Biochemist: What is the target, and where does the antibody sit?

Structural biologist: It is a CoA-binding domain-containing protein, possibly just one domain of it. The antibody Fv is modelled against several loops and their neighbouring helices, a surface mixing charged, polar and hydrophobic side chains. Every structure and change in binding here is predicted, not measured.

Biochemist: The target sequence is: MKNTVIIGATTNTSRYAYIAAEMLFENKIPFTPVGIKKGSVFGKEILDLNDKPIIDDVDTITLYIGPRHQPEWYDYLISLKPKRIIFNPGTENIDLAKLAQENNIETVNACTLVMISTKQY

The starting Fv is: VH: EVQLLESGGGLVQPGGSLRLSCAASGFTFDDHYMSWVRQAPGKGLEWVSTINDGDFVRYDAESVKGRFTISRDNSKNTLYLQMNSLRAEDTAVYYCAKVEEIETDFEVGFILAPWGQGTLVTVSS VL: QSALTQPRSVSGSPGQSVTISCTGTRSNVRIKLFISWYQQHPGKAPKVIIYDDSERLSGVPDRFSGSKSGNTASLTISGLQAEDEADYYCSANFFTEELFGGGTKVTVL

How do we name residues?

Structural biologist: Numbering is sequential along each chain. HC and LC mark the binder's heavy and light chains, and unmarked residues are the target's.

Biochemist: Would HC Asp105→Asn + HC Phe106→Tyr + LC Val29→Leu + LC Phe95→His bind any differently from the starting design?

Structural biologist: Yes, more strongly in the prediction, so this becomes the current lead. In CDR-H3, HC Tyr106 keeps the phenylalanine's packing against Ile36, Ile65 and His69 and adds a hydrogen bond to Trp73. HC Asn105 gives up a salt bridge to Lys37. LC Leu29 now grazes Met23 and Leu113, while LC His95 loosens the contact with Pro89. The added hydroxyl may help, but no substitution can be credited alone.

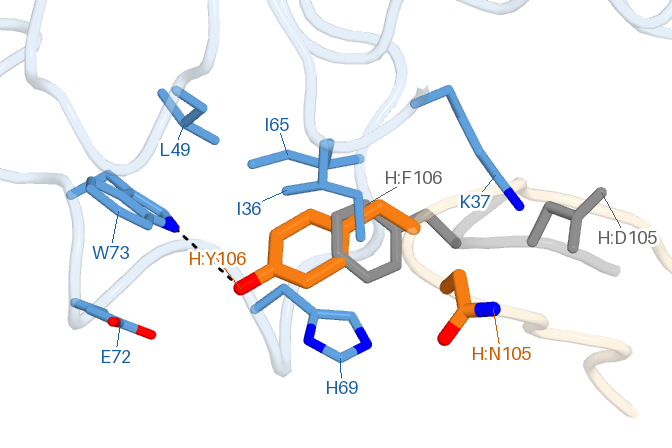
HC Phe106→Tyr and HC Asp105→Asn near Ile36, Lys37, His69 and Trp73, with old side chains gray, new ones orange and target residues blue. Only one of the repeated predictions is pictured each time, with dashes for its possible hydrogen bonds; the text counts only contacts that most of the models share.

Biochemist: I'm deciding whether to order HC Tyr33→Ile + HC Tyr59→Leu + LC Leu29→Ala + LC Glu97→Asp. Is it better or worse than the current lead?

Structural biologist: Far worse; predicted binding collapses, with no reliable placement on the target. Both tyrosines hydrogen-bond to Glu92, and HC Tyr33 also rests on Gly90. Aliphatic side chains cannot supply those bonds, a likelier cause than the LC positions, which make little contact.

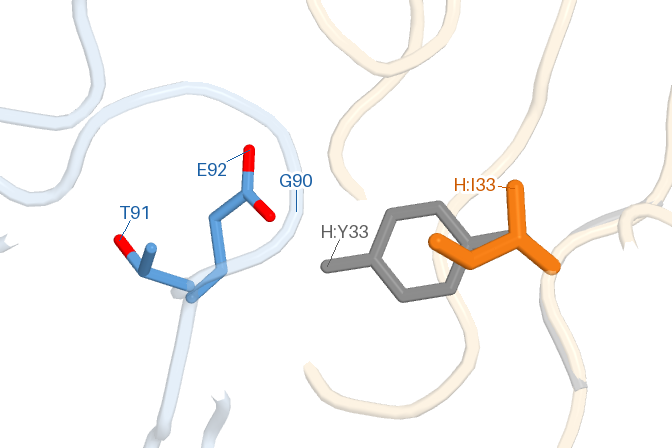
HC Tyr33→Ile near Gly90, Thr91 and Glu92, with the variant laid onto the earlier pose.

Biochemist: Would HC Glu107→Thr outcompete the current lead?

Structural biologist: No, it would plausibly lose by a wide margin, and the model cannot settle on a complex. This CDR-H3 glutamate forms salt bridges with Arg15 and Lys37 and a hydrogen bond with Thr10. Threonine is shorter and neutral, so this design seems to depend on that charge pairing.

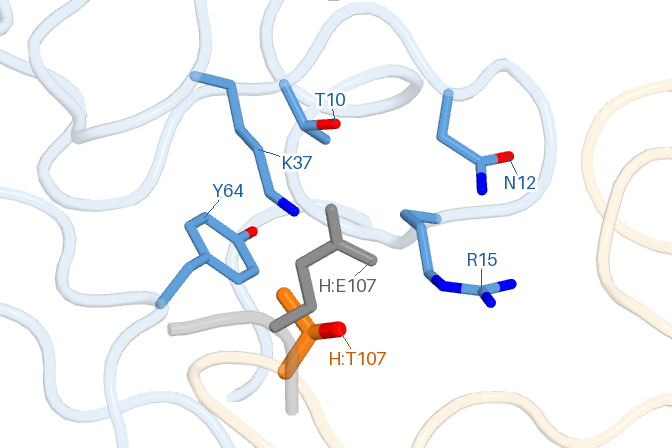
HC Glu107→Thr near Thr10, Arg15 and Lys37.

Biochemist: Does HC Tyr106→Leu retain, exceed or fall short of the current lead's binding?

Structural biologist: It falls far short in the prediction, leaving no trustworthy pose. Leucine is hydrophobic but lacks the flat ring that lies against Ile36, Ile65 and His69, and the hydroxyl that reaches Trp73. Since phenylalanine also fits here, the ring is probably the greater loss.

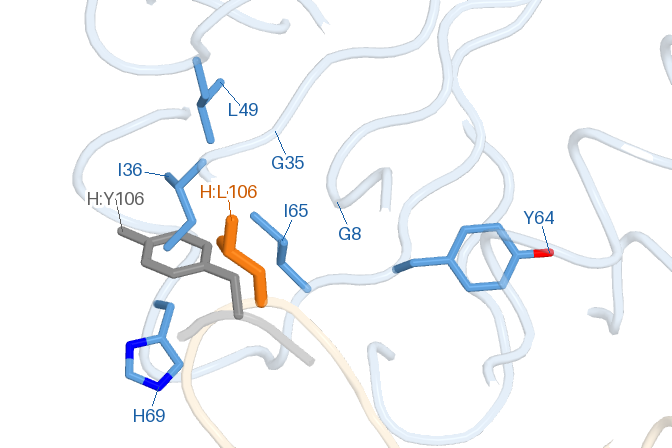
HC Tyr106→Leu near Ile36, Ile65 and His69.

Biochemist: Would HC Gly109→Ile + LC Phe94→Leu change binding?

Structural biologist: Essentially not, as computed, so the current lead stays. HC position 109 has no lasting target contact either way. In CDR-L3, LC position 94 trades a faint touch on Tyr16 for packing against Leu113, while HC Tyr33 and HC Phe56 lose some packing. These may cancel out.

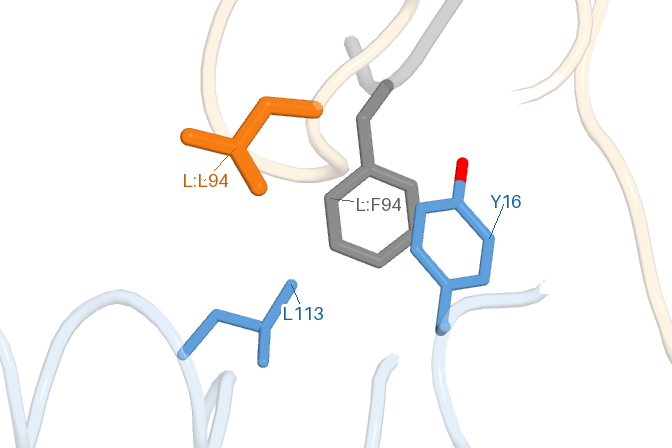
LC Phe94→Leu near Tyr16 and Leu113, with the old binder laid onto the new pose.

Biochemist: If I order HC Glu107→Gln + LC Phe34→Trp + LC Asp52→Asn, do I get a better or worse binder?

Structural biologist: Much worse, by prediction, with no dependable docking. HC Glu107 and LC Asp52 both pair with Arg15, and their amides keep the shape but remove the charge. LC Phe34, whose backbone bonds to Ser14, also grows bulkier. I suspect the charges, though the effects cannot be separated.

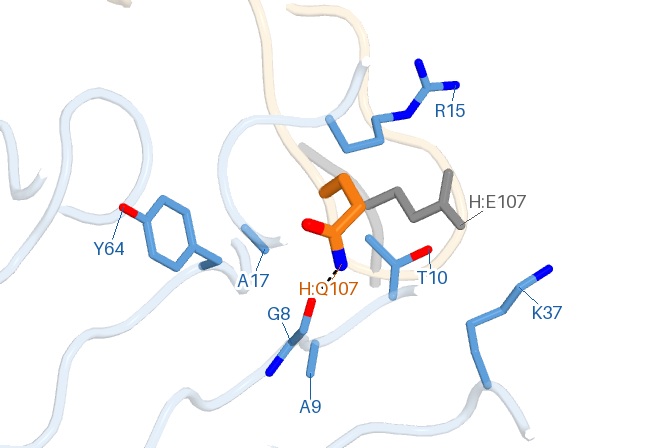
HC Glu107→Gln near Thr10, Arg15 and Lys37.

Biochemist: Would HC Phe56→Trp + HC Glu103→Asp + LC Leu33→Gly outcompete the current lead?

Structural biologist: Yes, the prediction suggests so, and it becomes the current lead. In CDR-H2, the larger HC Trp56 ring adds Asn93 to the packing on Glu92 and Ile94. HC position 103 goes from brushing His69 to a salt bridge with Arg15. LC Gly33 sheds packing on Tyr16 and Ile19, while nearby LC Arg30 gains a salt bridge to Glu22. Which substitution matters most is unresolved.

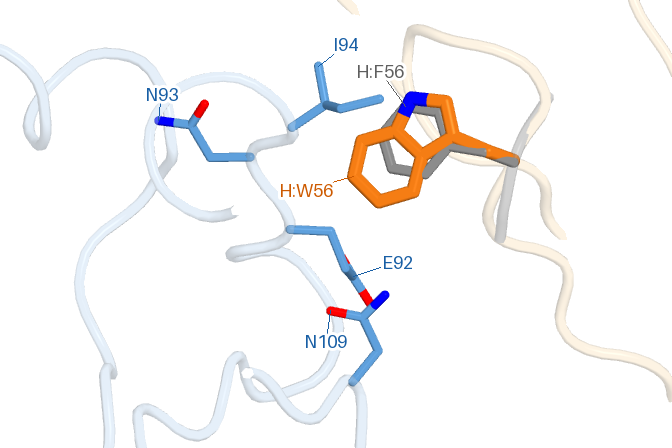
HC Phe56→Trp near Glu92, Asn93 and Ile94.

Biochemist: Does LC Asp52→Tyr retain, exceed or fall short of that binding?

Structural biologist: It is predicted to fall far short, with no convincing complex. This substitution alone replaces the CDR-L2 carboxylate that pairs with Arg15 with a bulky neutral ring. The salt bridge probably matters, and crowding may add to the cost.

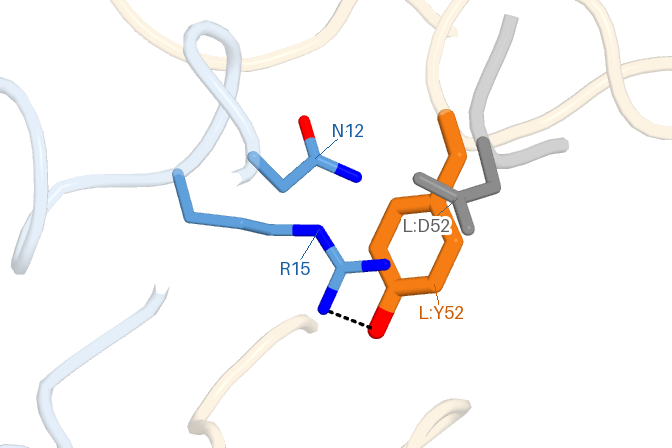
LC Asp52→Tyr near Asn12 and Arg15.

Biochemist: Would HC Phe110→Ile + LC Asp53→Glu bind any differently?

Structural biologist: Yes, more weakly in the model. HC Phe110 lies against Gly90, and isoleucine loses that contact. LC Asp53 hydrogen-bonds to Ser14, whereas the longer glutamate only skims that loop. HC Asp103 also loses its bridge to Arg15, and new contacts elsewhere in CDR-H3 apparently do not compensate.

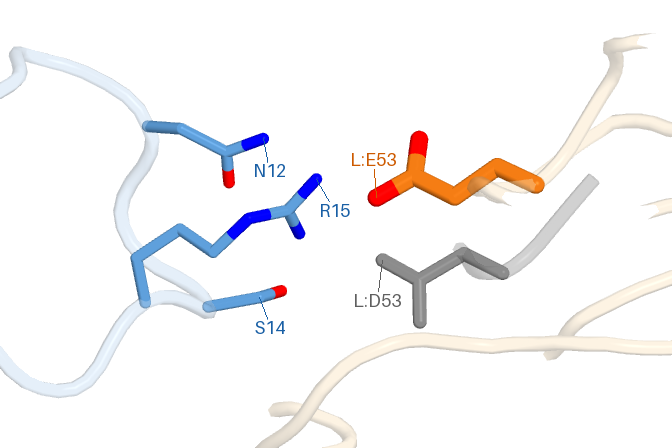
LC Asp53→Glu near Asn12, Ser14 and Arg15.

Biochemist: Is HC Phe110→Gly + LC Asp52→Gly a better or worse order than the current lead?

Structural biologist: Far worse; expected binding drops and the pose becomes uncertain. The ring on Gly90 and the carboxylate on Arg15 both disappear, and glycines may loosen both loops. Either loss could be responsible.

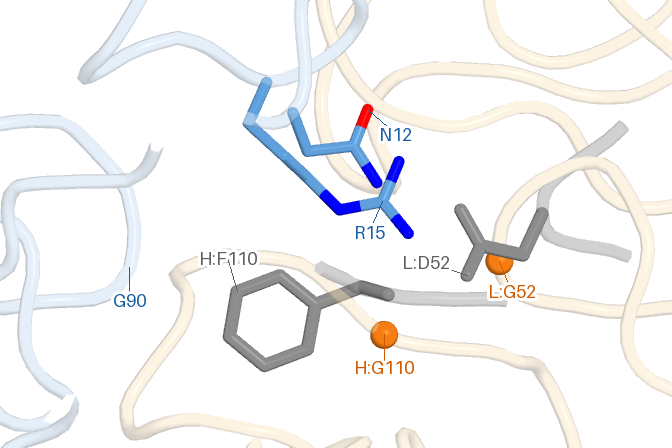
LC Asp52→Gly and HC Phe110→Gly near Asn12, Arg15 and Gly90.

Biochemist: Would HC Glu107→Thr, made in the current lead, outcompete it?

Structural biologist: Yes, plausibly; predicted binding improves, and this is now the current lead. The salt bridges to Arg15 and Lys37 go, but HC Thr107 hydrogen-bonds to the Gly8 backbone, packs against Thr10 and bonds to Arg15 through its own backbone. HC Val108 gains packing on Thr91, and LC Phe34 on Arg15. The same substitution was very costly before HC Trp56, HC Asp103 and LC Gly33 arrived. Perhaps HC Asp103 pairing with Arg15 makes the glutamate dispensable, but that is an inference.

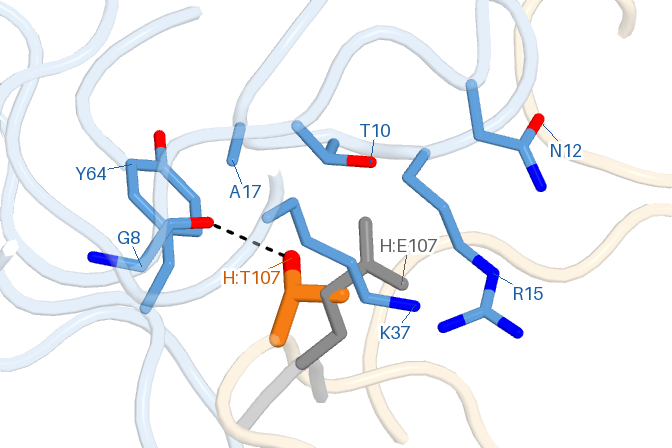
HC Glu107→Thr near Gly8, Thr10, Arg15 and Lys37.

Biochemist: Does HC Asn105→Asp + LC Asp52→Ser retain, exceed or fall short of the current lead?

Structural biologist: It falls short, as modelled. HC Asp105 stays against Lys37 and gains a salt bridge to Arg15, but LC Ser52 loses both the aspartate's bridge to Arg15 and its hydrogen bond to Asn12. An acid elsewhere apparently cannot replace LC Asp52.

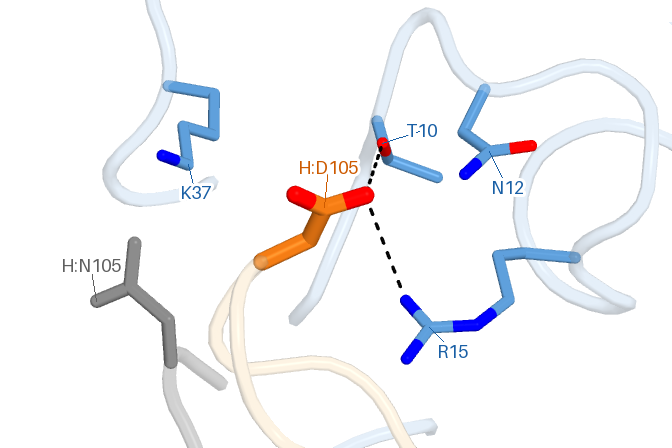
HC Asn105→Asp near Arg15 and Lys37, with the old binder laid onto the new pose.

Biochemist: Would LC Thr96→Leu make any difference?

Structural biologist: Essentially none to predicted binding, so it is not kept. Leucine turns a glancing CDR-L3 contact with Pro89 and Gly90 into real packing, and LC Phe94 reaches Val114. The contacts do not explain why this brings no gain.

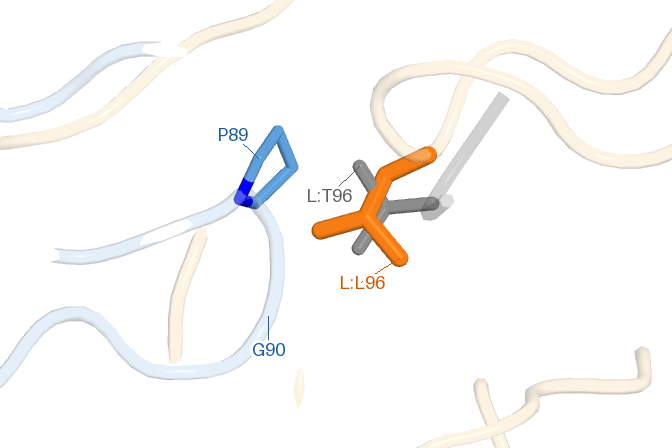
LC Thr96→Leu near Pro89 and Gly90.

Biochemist: Suppose I order HC Thr107→Asn. Better or worse?

Structural biologist: Worse; computed binding drops. Asparagine keeps the contacts with Gly8, Thr10 and Arg15, and even adds packing and a hydrogen bond with Arg15. Contacts alone do not account for the loss; threonine's compact, branched shape may fit better.

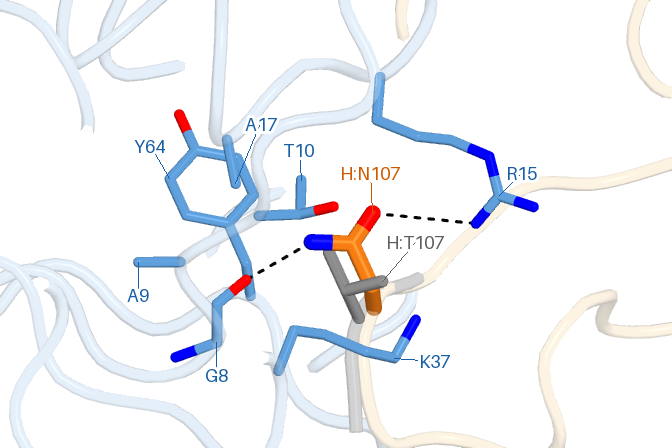
HC Thr107→Asn near Gly8, Thr10 and Arg15.

Biochemist: Would HC Asn105→Glu + LC Lys32→Arg outcompete the current lead?

Structural biologist: Yes, it is predicted to, and becomes the current lead. HC Glu105 still lies against Lys37 but now hydrogen-bonds to Thr10 and Asn12. In CDR-L1, LC Arg32 keeps the packing on Ile19 and adds a salt bridge to Glu22 and a backbone hydrogen bond to Tyr16. HC Thr107 also gains a bond to the Tyr64 backbone. Both new side chains may benefit from longer reach, though neither is tested alone.

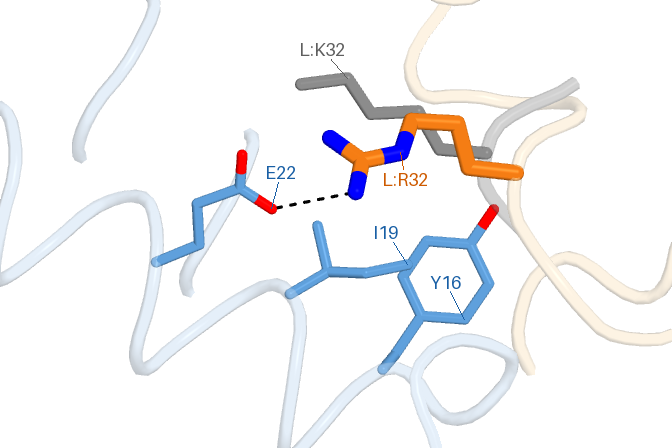
LC Lys32→Arg near Tyr16, Ile19 and Glu22.

Biochemist: Does HC Asp103→Glu + LC Asp53→Asn + LC Phe94→Leu retain, exceed or fall short of that binding?

Structural biologist: It falls short in the prediction. HC position 103, by now hydrogen-bonded to His69, keeps that bond and gains a salt bridge to Arg68. But LC Asn53 loses the hydrogen bond to Ser14, LC Leu94 keeps Cys111 while losing Tyr16, and HC Glu105 lets go of Asn12. LC Leu94 was tolerated in an earlier trial, so I lean toward LC Asn53 as the cause, without proof.

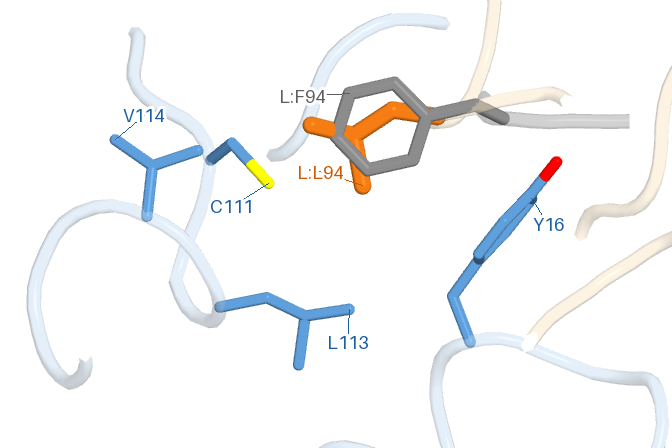
LC Phe94→Leu near Tyr16, Cys111, Leu113 and Val114.

Biochemist: Which design is best overall?

Structural biologist: The current lead, predicted to bind far better than the start, with a confidently modelled interface. It carries HC Trp56, HC Asp103, HC Glu105, HC Tyr106, HC Thr107, LC Leu29, LC Arg32, LC Gly33 and LC His95.

Its sequence is: VH: EVQLLESGGGLVQPGGSLRLSCAASGFTFDDHYMSWVRQAPGKGLEWVSTINDGDWVRYDAESVKGRFTISRDNSKNTLYLQMNSLRAEDTAVYYCAKVEEIDTEYTVGFILAPWGQGTLVTVSS VL: QSALTQPRSVSGSPGQSVTISCTGTRSNLRIRGFISWYQQHPGKAPKVIIYDDSERLSGVPDRFSGSKSGNTASLTISGLQAEDEADYYCSANFHTEELFGGGTKVTVL

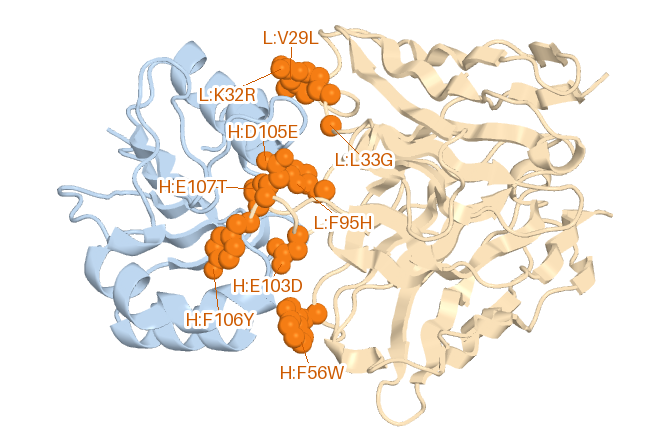
The whole final complex, target pale blue and binder pale orange, with side chains that differ from the start as orange spheres.

Biochemist: What does this target want from a binder?

Structural biologist: The predictions most clearly favor an aromatic ring at HC 106, against Ile36, Ile65 and His69, and aspartate at LC 52, facing Arg15. They favor threonine at HC 107 beside Gly8 and Thr10, but only with the supporting substitutions in place.

From grouped substitutions, they more tentatively favor tyrosines at HC 33 and 59 bonding to Glu92, and rings at HC 56 and 110 covering Ile94 and Gly90. The same goes for glutamate at HC 105 reaching Thr10 and Asn12, arginine at LC 32 facing Glu22, and aspartate at LC 53 bonding to Ser14.

They argue against trading those rings for aliphatic side chains or stripping acids from around Arg15 without support. Nor do they reward every added contact: extra packing at LC 96 gains nothing, and an extra hydrogen bond at HC 107 comes with weaker predicted binding.